Side-chain swaps in a nanobody against a bacterial DUF2283 protein

The target is a bacterial DUF2283 domain-containing protein.

Target sequence: MKVKYFAETDTLLIEFRDAPVAETRDLDENTVLDLDAQGNICSITVEHASTRTGSPEFSYEQIAA

Starting nanobody, numbered sequentially rather than by an antibody scheme: QWQLVESGGGLVQAGGSLRLSCTASGRSSDILFVGWYRQTAGNEREWVAYILGRGSTLYADSVKGRFTISRDNAKNTVYLQMNSLKPEDTAVYYCAALVLYQSSSGKIQVYYSWGQGTPVTVSS

The predicted pose of the binder on its target:
């Protein structure tokens, strides 16, 4: 799992696998889910990511689980 | 540290029902999604159902119309109601969650965590 943050667009990208995306679905108004042909999660994109915490400053940290 | 705890698995006759629970414990969090997966011996873990941040649900074709995923935010619990169970539904069922939360230093932390698994056996 890789996590990327794009400050210019306030976008957080969470990548689970590098596979062809077959379907895209909205999780909510700011969150998109990309699925492969078998329904496995490829990635999740979070827009306006800094506003989800209520903080004017945003940084991210990937924690192994 | 936050944790997922699964419960509700067991032995049931074909055509019967079970309700699985996945309870999150730990700090306040912003849950992006919760998913149920299942695994039989010698096979890859397959997805069963997702419940998304706003409550939308997705189901694998093999369980549509029989399984229902739901959420109780007051209890931090996601349920999988499994009806009309078949022997092929026999598996170890796992829940997984993707969550965001703010650390004490103000950083956003991303967790993707799995439960321990709860075995379900459907006898013919």
């Amino acid at each position: 799992m890789k996590v990327k943050y794009f400050a210019e667009t306030d976008t957080l990208l969470i990548e689970f696998r590098d596979a062809p995306v077959a379907e895209t679905r909205d999780l909510d108004e700011n969150t998109v889910l990309d699925l492969d042909a078998q329904g496995n999660i490829c990635s999740i994109t979070v827009e306006h990511a800094s506003t989800r915490t209520g903080s004017p400053e945003f940084s991210y940290e990937q924690i192994a689980a | 540290q936050w944790q997922l705890v699964e419960s509700g698995g067991g032995l049931v006759q074909a055509g019967g029902s079970l309700r699985l629970s996945c309870t999150a414990s730990g700090r306040s969090s912003d849950i992006l999604f919760v998913g149920w997966y299942r695994q039989t011996a010698g096979n890859e873990r397959e997805w069963v159902a997702y419940i998304l941040g706003r409550g939308s649900t997705l189901y694998a074709d093999s369980v549509k119309g029989r399984f229902t995923i739901s959420r109780d935010n007051a209890k931090n619990t996601v349920y999988l109601q499994m009806n009309s169970l078949k022997p092929e539904d026999t598996a170890v069922y796992y829940c997984a969650a993707l969550v965001l939360y703010q650390s004490s230093s103000g950083k956003i932390q991303v967790y993707y965590s799995w439960g321990q698994g709860t075995p379900v056996t459907v006898s013919s």

All structures and outcomes here are computed predictions, not measurements.

Problem: The first candidate makes three swaps in the binder's CDR3: I108->L, Q109->V and Y112->D. The starting design has no reliable placement on the target, so its contacts are unknown. What do the swaps do?

Solution: They are predicted to diminish binding, and the start remains the running best. This candidate cannot be placed reliably either, so no contacts explain the decline.

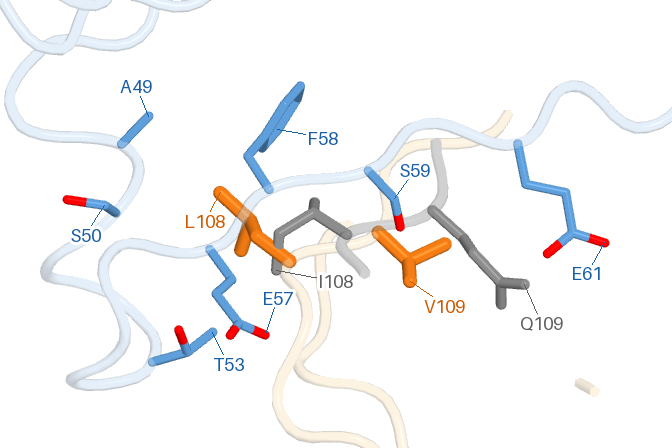
I108->L and Q109->V near target T53, F58 and E61, with old side chains gray, new ones orange and target residues blue. Dashes in these pictures mark polar contacts in a single prediction; a bond that most other predictions lack is treated as absent in the text.

Problem: What happens when the starting design takes I108->S alone?

Solution: The modelled interaction gets stronger, making this the running best. A defined pose emerges: binder S108 lies against target T53 and F58, hydrogen bonds to T53 and the S55 backbone, and pairs its backbone with those of E57 and S59. A small polar side chain probably lets CDR3 settle alongside the target's strand.

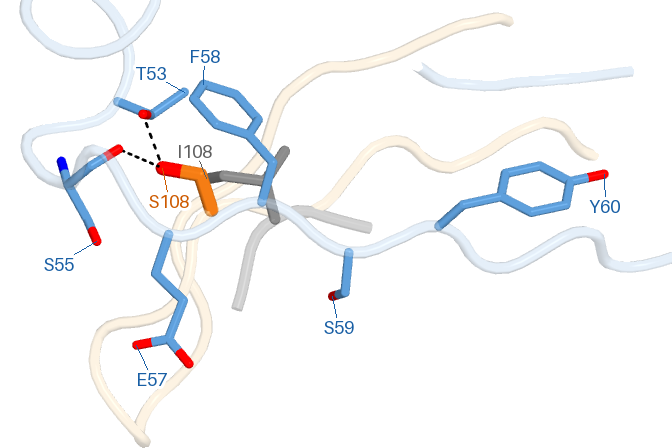
I108->S with target T53, S55, E57, F58 and S59.

Problem: In CDR2, binder L52 rests against target L27. Does L52->I matter?

Solution: Predicted binding is essentially unchanged, and the swap is not kept. I52 still meets target L27, while binder S108 gains packing against target S55 and binder R54 leaves target D28. The two similarly sized hydrophobic side chains seem interchangeable here.

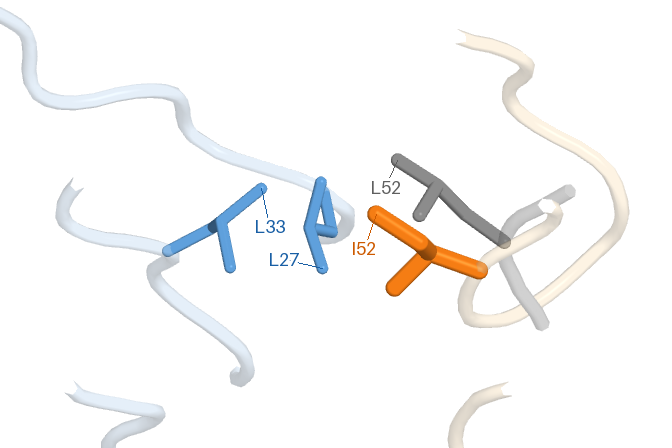
L52->I beside target L27 and L33.

Problem: Binder L98 contacts target I14 and F16, and binder S113 grazes target I63. Binder V110 covers target V3, L12 and I14 while pairing with the S59 and E61 backbones. How does a candidate with L98->V, V110->T and S113->I fare?

Solution: The modelled interaction gets much weaker, so the swaps are dropped. No dependable pose remains. Shortening one side chain and adding a hydroxyl to another may spoil the fit to a hydrophobic patch, though no swap is tested alone.

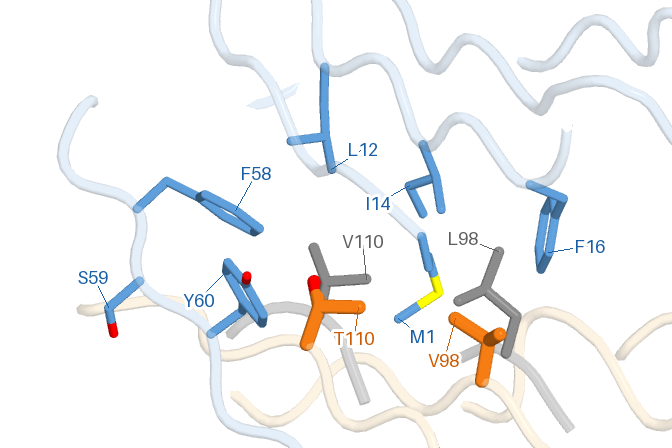
V110->T and L98->V with target L12, I14 and F16.

Problem: In CDR1, binder F33 touches target I41 and I44, while binder L52 meets target L27. What follows from F33->Y with L52->F?

Solution: The pair is predicted to boost binding greatly and joins S108 in the running best. Y33 adds target F16 to the old contacts, and F52 adds target L33. Elsewhere, binder L32 reaches target V46, binder Y50 hydrogen bonds to the target's I41 backbone, and binder R54 forms a salt bridge with target D28, although binder Y111 loses its hydrogen bond to target E61. The larger side chains plausibly fill this hydrophobic surface better, but the credit cannot be divided.

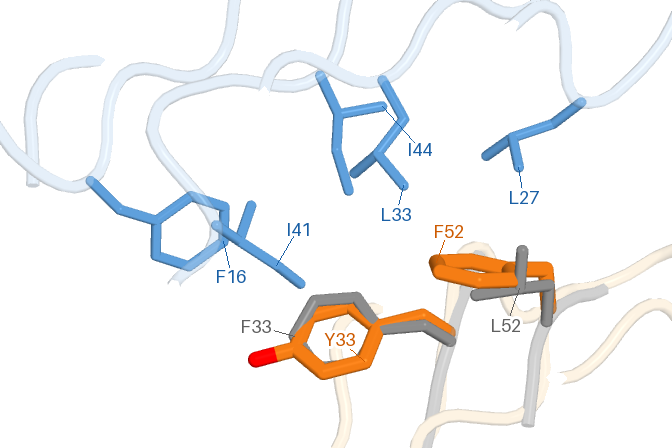
F33->Y and L52->F with target F16, L27, L33, I41 and I44.

Problem: Binder S56 only brushes target L27, binder Q102 skims target T53, G54 and S55, and binder Q109 hydrogen bonds to target E61. What is the effect of S56->T, Q102->R and Q109->V?

Solution: The modelled interaction strengthens, and all three enter the running best. T56 packs against target L27, R102 lies on target T53 and hydrogen bonds to the G54 backbone, and V109 rests on target E61, which now accepts a hydrogen bond from binder Y101. Threonine's extra methyl, arginine's reach and valine's preference for strands could each contribute.

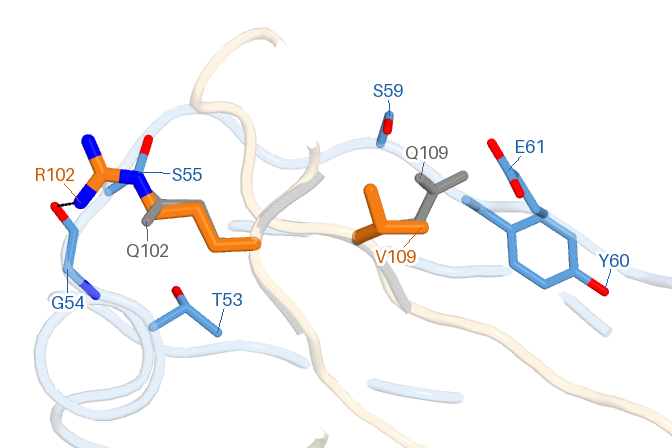
Q102->R and Q109->V with target T53, G54, S55 and E61.

Problem: Binder Y50 leans on target I41 and hydrogen bonds to the backbone at G39 and I41. What does Y50->V do?

Solution: It is predicted to diminish binding sharply, so tyrosine stays. V50 still touches target I41, but both hydrogen bonds vanish, as does one from binder W47 to the target's Q38 backbone. This target loop appears to need a hydroxyl held out on a long side chain.

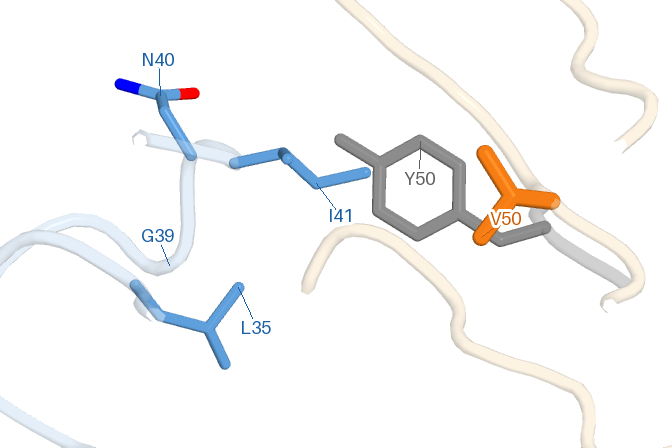
Y50->V beside target L35, G39, N40 and I41.

Problem: Binder F52 covers target L27 and L33, binder R54 touches target D28, and the backbone of binder G106 hydrogen bonds to target S55. How do F52->L, R54->H and G106->N play out?

Solution: Modelled binding becomes far weaker, and the running best stands. The binder's placement turns uncertain. Leucine at 52 allowed a defined pose earlier, so that reversal is probably not the whole cause; losing arginine's charge or glycine's flexibility may also matter.

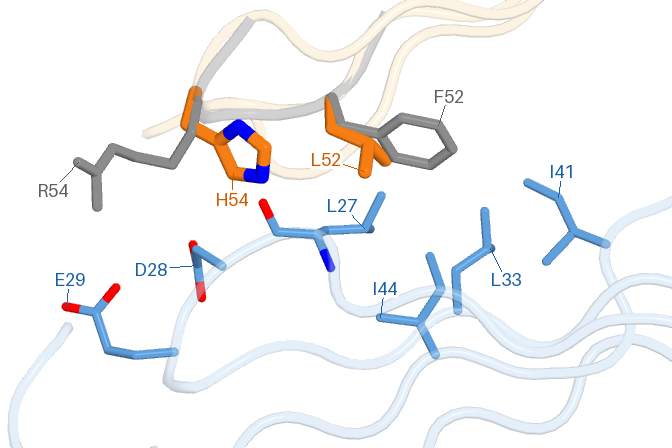
F52->L and R54->H, laid onto the earlier design's pose, near target L27, D28 and L33.

Problem: Binder T56 touches target L27, binder K107 forms a salt bridge with target E57, and binder S108 hydrogen bonds to target T53, S55, E57 and S59. What comes of T56->S, K107->R and S108->L?

Solution: Together they are predicted to diminish binding, and none is kept. The pose shifts, S56 hardly reaches target L27, and R107 trades the salt bridge for contact with target S59. L108 meets target A49 and F58 but retains only the backbone bond to S59. The thinner polar network is a likely cost.

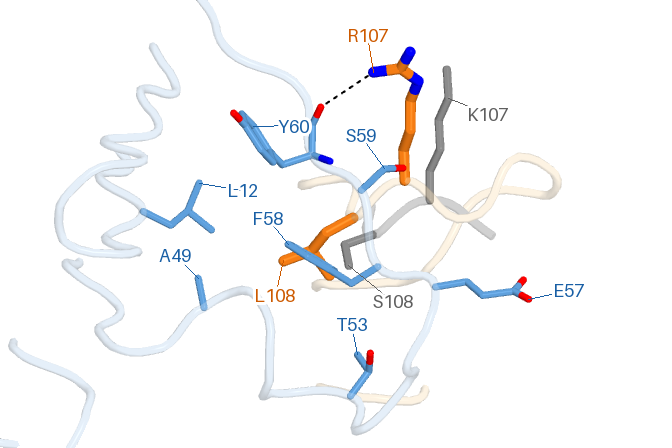
S108->L and K107->R with target A49, T53, E57, F58 and S59.

Problem: Binder Y33 sits against target F16 and I41, and binder V109 against target E61. What would you expect from Y33->L and V109->K?

Solution: The modelled interaction weakens greatly, and both swaps are discarded. L33 only skims target F16, I41 and I44, while K109 scarcely meets target E61 despite its opposite charge. Binder Y50 also loses its hydrogen bonds, suggesting that the ring at 33 may help seat its neighbours.

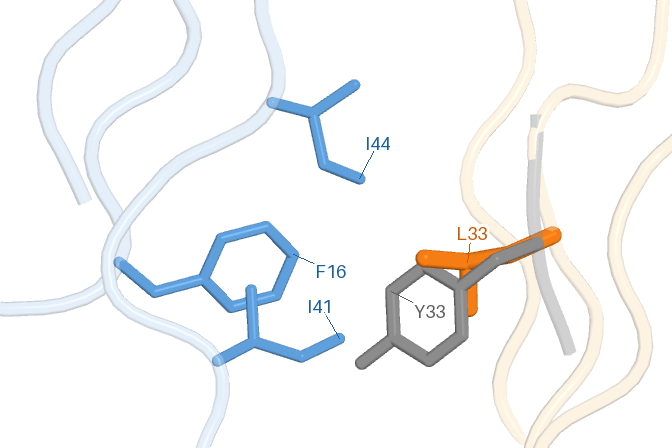
Y33->L with target F16, I41 and I44.

Problem: Binder Y33 contacts target F16 and I41, binder R102 meets target T53 and G54, and binder S108 nestles by target T53 and F58. How does the design respond to Y33->V, R102->H and S108->Y?

Solution: Predicted binding diminishes steeply, leaving the running best unchanged. There is no trustworthy pose to inspect. Lost packing at 33 and crowding at 108 are reasonable guesses, and the histidine may contribute.

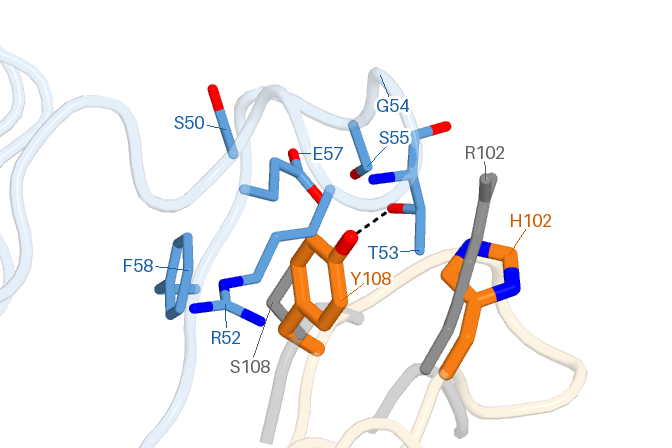
S108->Y and R102->H near target T53, G54, S55 and F58.

Problem: Binder S108 hydrogen bonds to target T53 and the backbones of S55, E57 and S59. What does S108->H do by itself?

Solution: The modelled interaction gets much weaker, so serine is retained. H108 still bonds to target T53 and touches more of the surface, including S55 and Y60. However, binder L32, T56 and Y101 lose their respective contacts with target V46, L27 and E61. Extra bulk here may disturb the seating of all three CDRs.

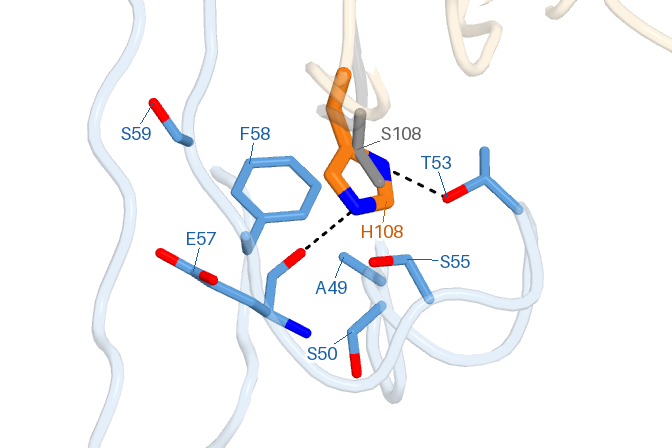
S108->H with target T53, S55, E57, F58 and S59.

Problem: Binder Y50 bonds to the target backbone at G39 and I41, and binder L100 lies against target L12 and R52. What is the result of Y50->F with L100->F?

Solution: This candidate is predicted to diminish binding severely and is set aside. F100 adds contacts with target T53 and F58, while F50 touches target I41 without either hydrogen bond. The missing hydroxyl is a likely cause, consistent with Y50->V, though bulk at 100 could also hurt.

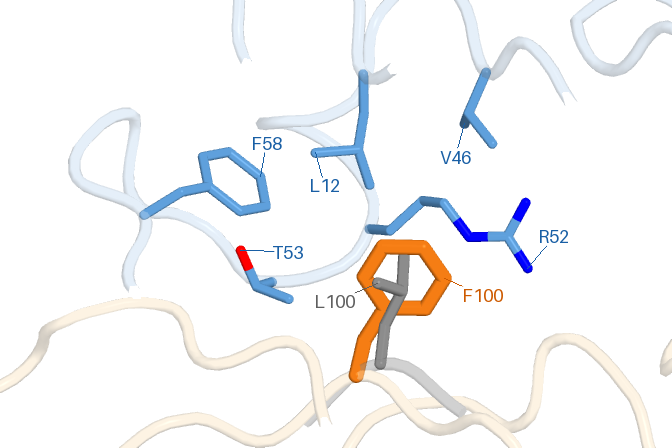
L100->F among target L12, R52, T53 and F58.

Problem: Binder L100 touches target L12 and R52, and binder R102 meets target T53 and G54. Binder Y112 contacts target M1, F16 and Q62 and pairs with the E61 and I63 backbones. What happens with L100->D, R102->Q and Y112->D?

Solution: A far weaker modelled interaction rules these swaps out. The binder has no clear placement. Aspartate is costly to bury against hydrophobic residues such as target L12 and F16, which may explain the loss.

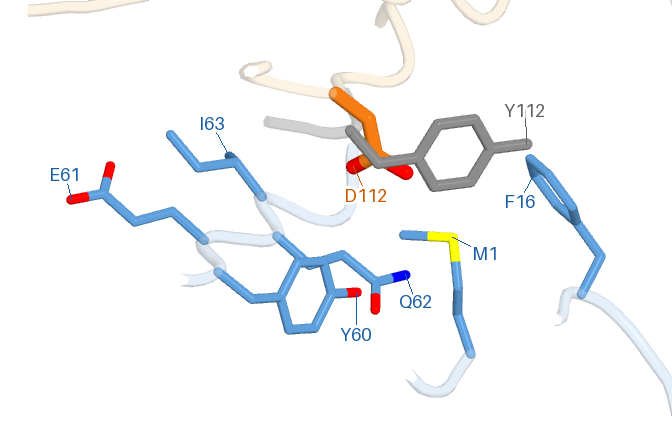
Y112->D, laid onto the earlier design's pose, near target M1, F16 and Q62.

Problem: Binder V109 rests on target E61, between two binder residues that pair with the target's backbone. How does V109->P fare?

Solution: Proline is predicted to diminish binding greatly, so valine stays. P109 merely grazes target S59. Some new contacts form nearby, but binder K107 loses its salt bridge to target E57, and binder Y101 and R102 lose their bonds to target E61 and G54. Proline's constrained backbone probably distorts the paired strand.

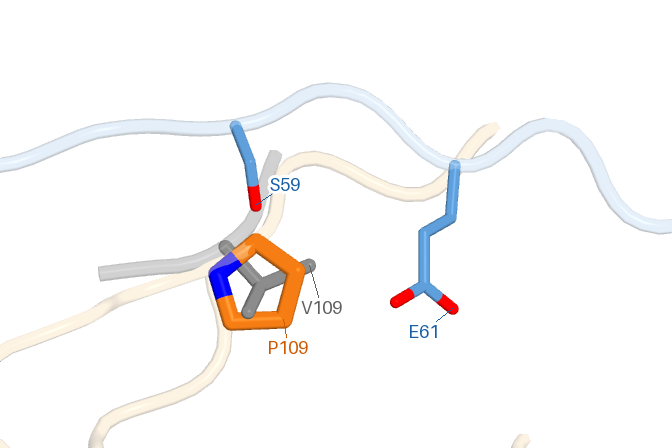
V109->P beside target S59 and E61.

Problem: Binder Y50 bonds to target G39 and I41, binder L98 covers target I14 and F16, and binder L100 touches target L12 and R52. What do Y50->H, L98->Q and L100->R bring?

Solution: The modelled interaction becomes much weaker, and none is carried forward. Without a reliable pose, the cause is uncertain. Polar side chains likely suit the hydrophobic patch poorly, target R52 may repel the new arginine, and histidine lacks tyrosine's reach.

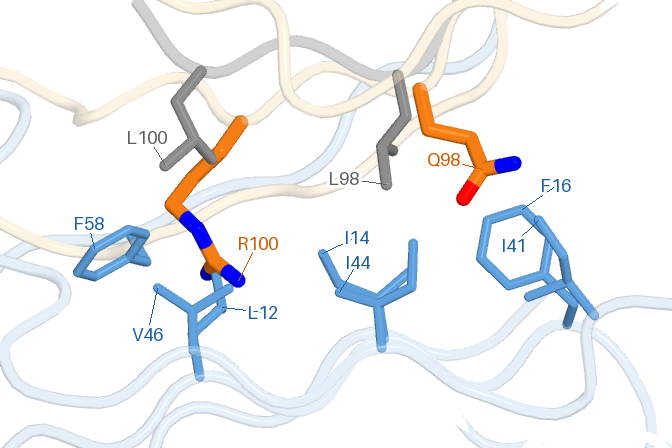
L100->R and L98->Q, laid onto the earlier design's pose, near target L12, I14 and F16.

Problem: Binder L100 contacts target L12 and R52, while binder R102 contacts target T53 and G54. What follows from L100->S with R102->Q?

Solution: The pair is predicted to diminish binding sharply and is not adopted. The pose is again unresolved. Since glutamine at 102 was compatible with a defined pose earlier, suspicion falls mainly on losing leucine's hydrophobic packing, although that swap is not isolated.

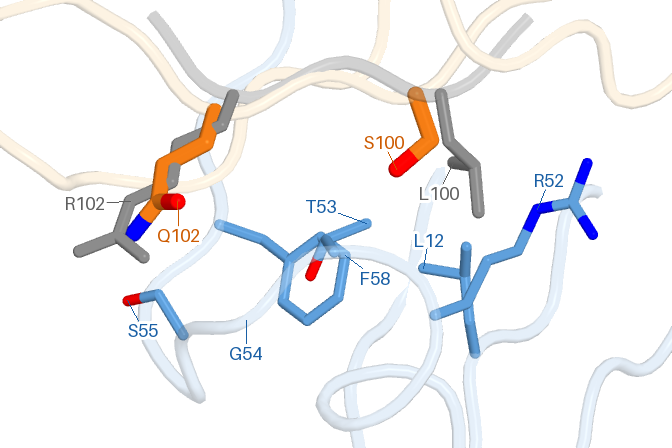
R102->Q and L100->S near target L12, R52, T53 and G54.

The best design overall is the sixth candidate, carrying F33->Y, L52->F, S56->T, Q102->R, I108->S and Q109->V. Its predicted binding is far stronger than the start's, and its interface is modelled with confidence.

Final sequence: QWQLVESGGGLVQAGGSLRLSCTASGRSSDILYVGWYRQTAGNEREWVAYIFGRGTTLYADSVKGRFTISRDNAKNTVYLQMNSLKPEDTAVYYCAALVLYRSSSGKSVVYYSWGQGTPVTVSS

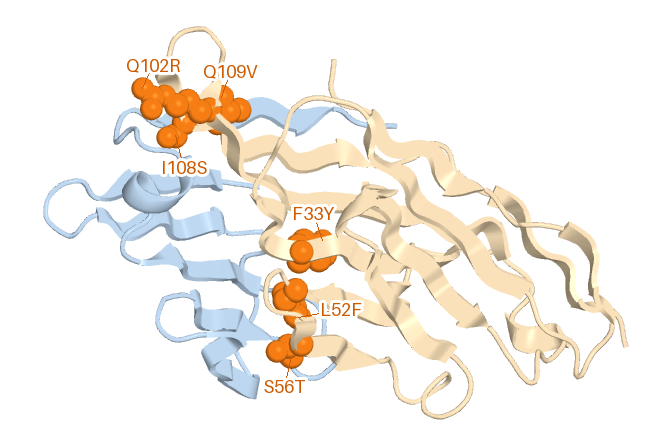
The whole final complex, with the target pale blue, the binder pale orange and side chains that differ from the start as orange spheres.

The predictions favor a binder whose CDR3 pairs, through the backbones of 108, 110 and 112, with the target from E57 to I63. That stretch does best with a small polar serine at 108 and suits valine at 109. Binder L98, L100, V110 and Y112 supply hydrophobic cover for target L12, I14 and F16. Around them, binder R102 reaches the target's G54 backbone, and binder K107 and D30 form salt bridges with target E57 and R52, respectively.

In CDR1 and CDR2, the predictions favor tyrosine at 33 together with phenylalanine at 52, covering target F16, I41, L27 and L33, and tyrosine at 50 to bond with the target's G39 and I41 backbones. Single swaps argue against histidine at binder position 108, proline at 109 and valine at 50. Combined swaps suggest also avoiding other bulky residues at 108, smaller aliphatic ones at 33, and polar or charged replacements at 98, 100, 110 and 112.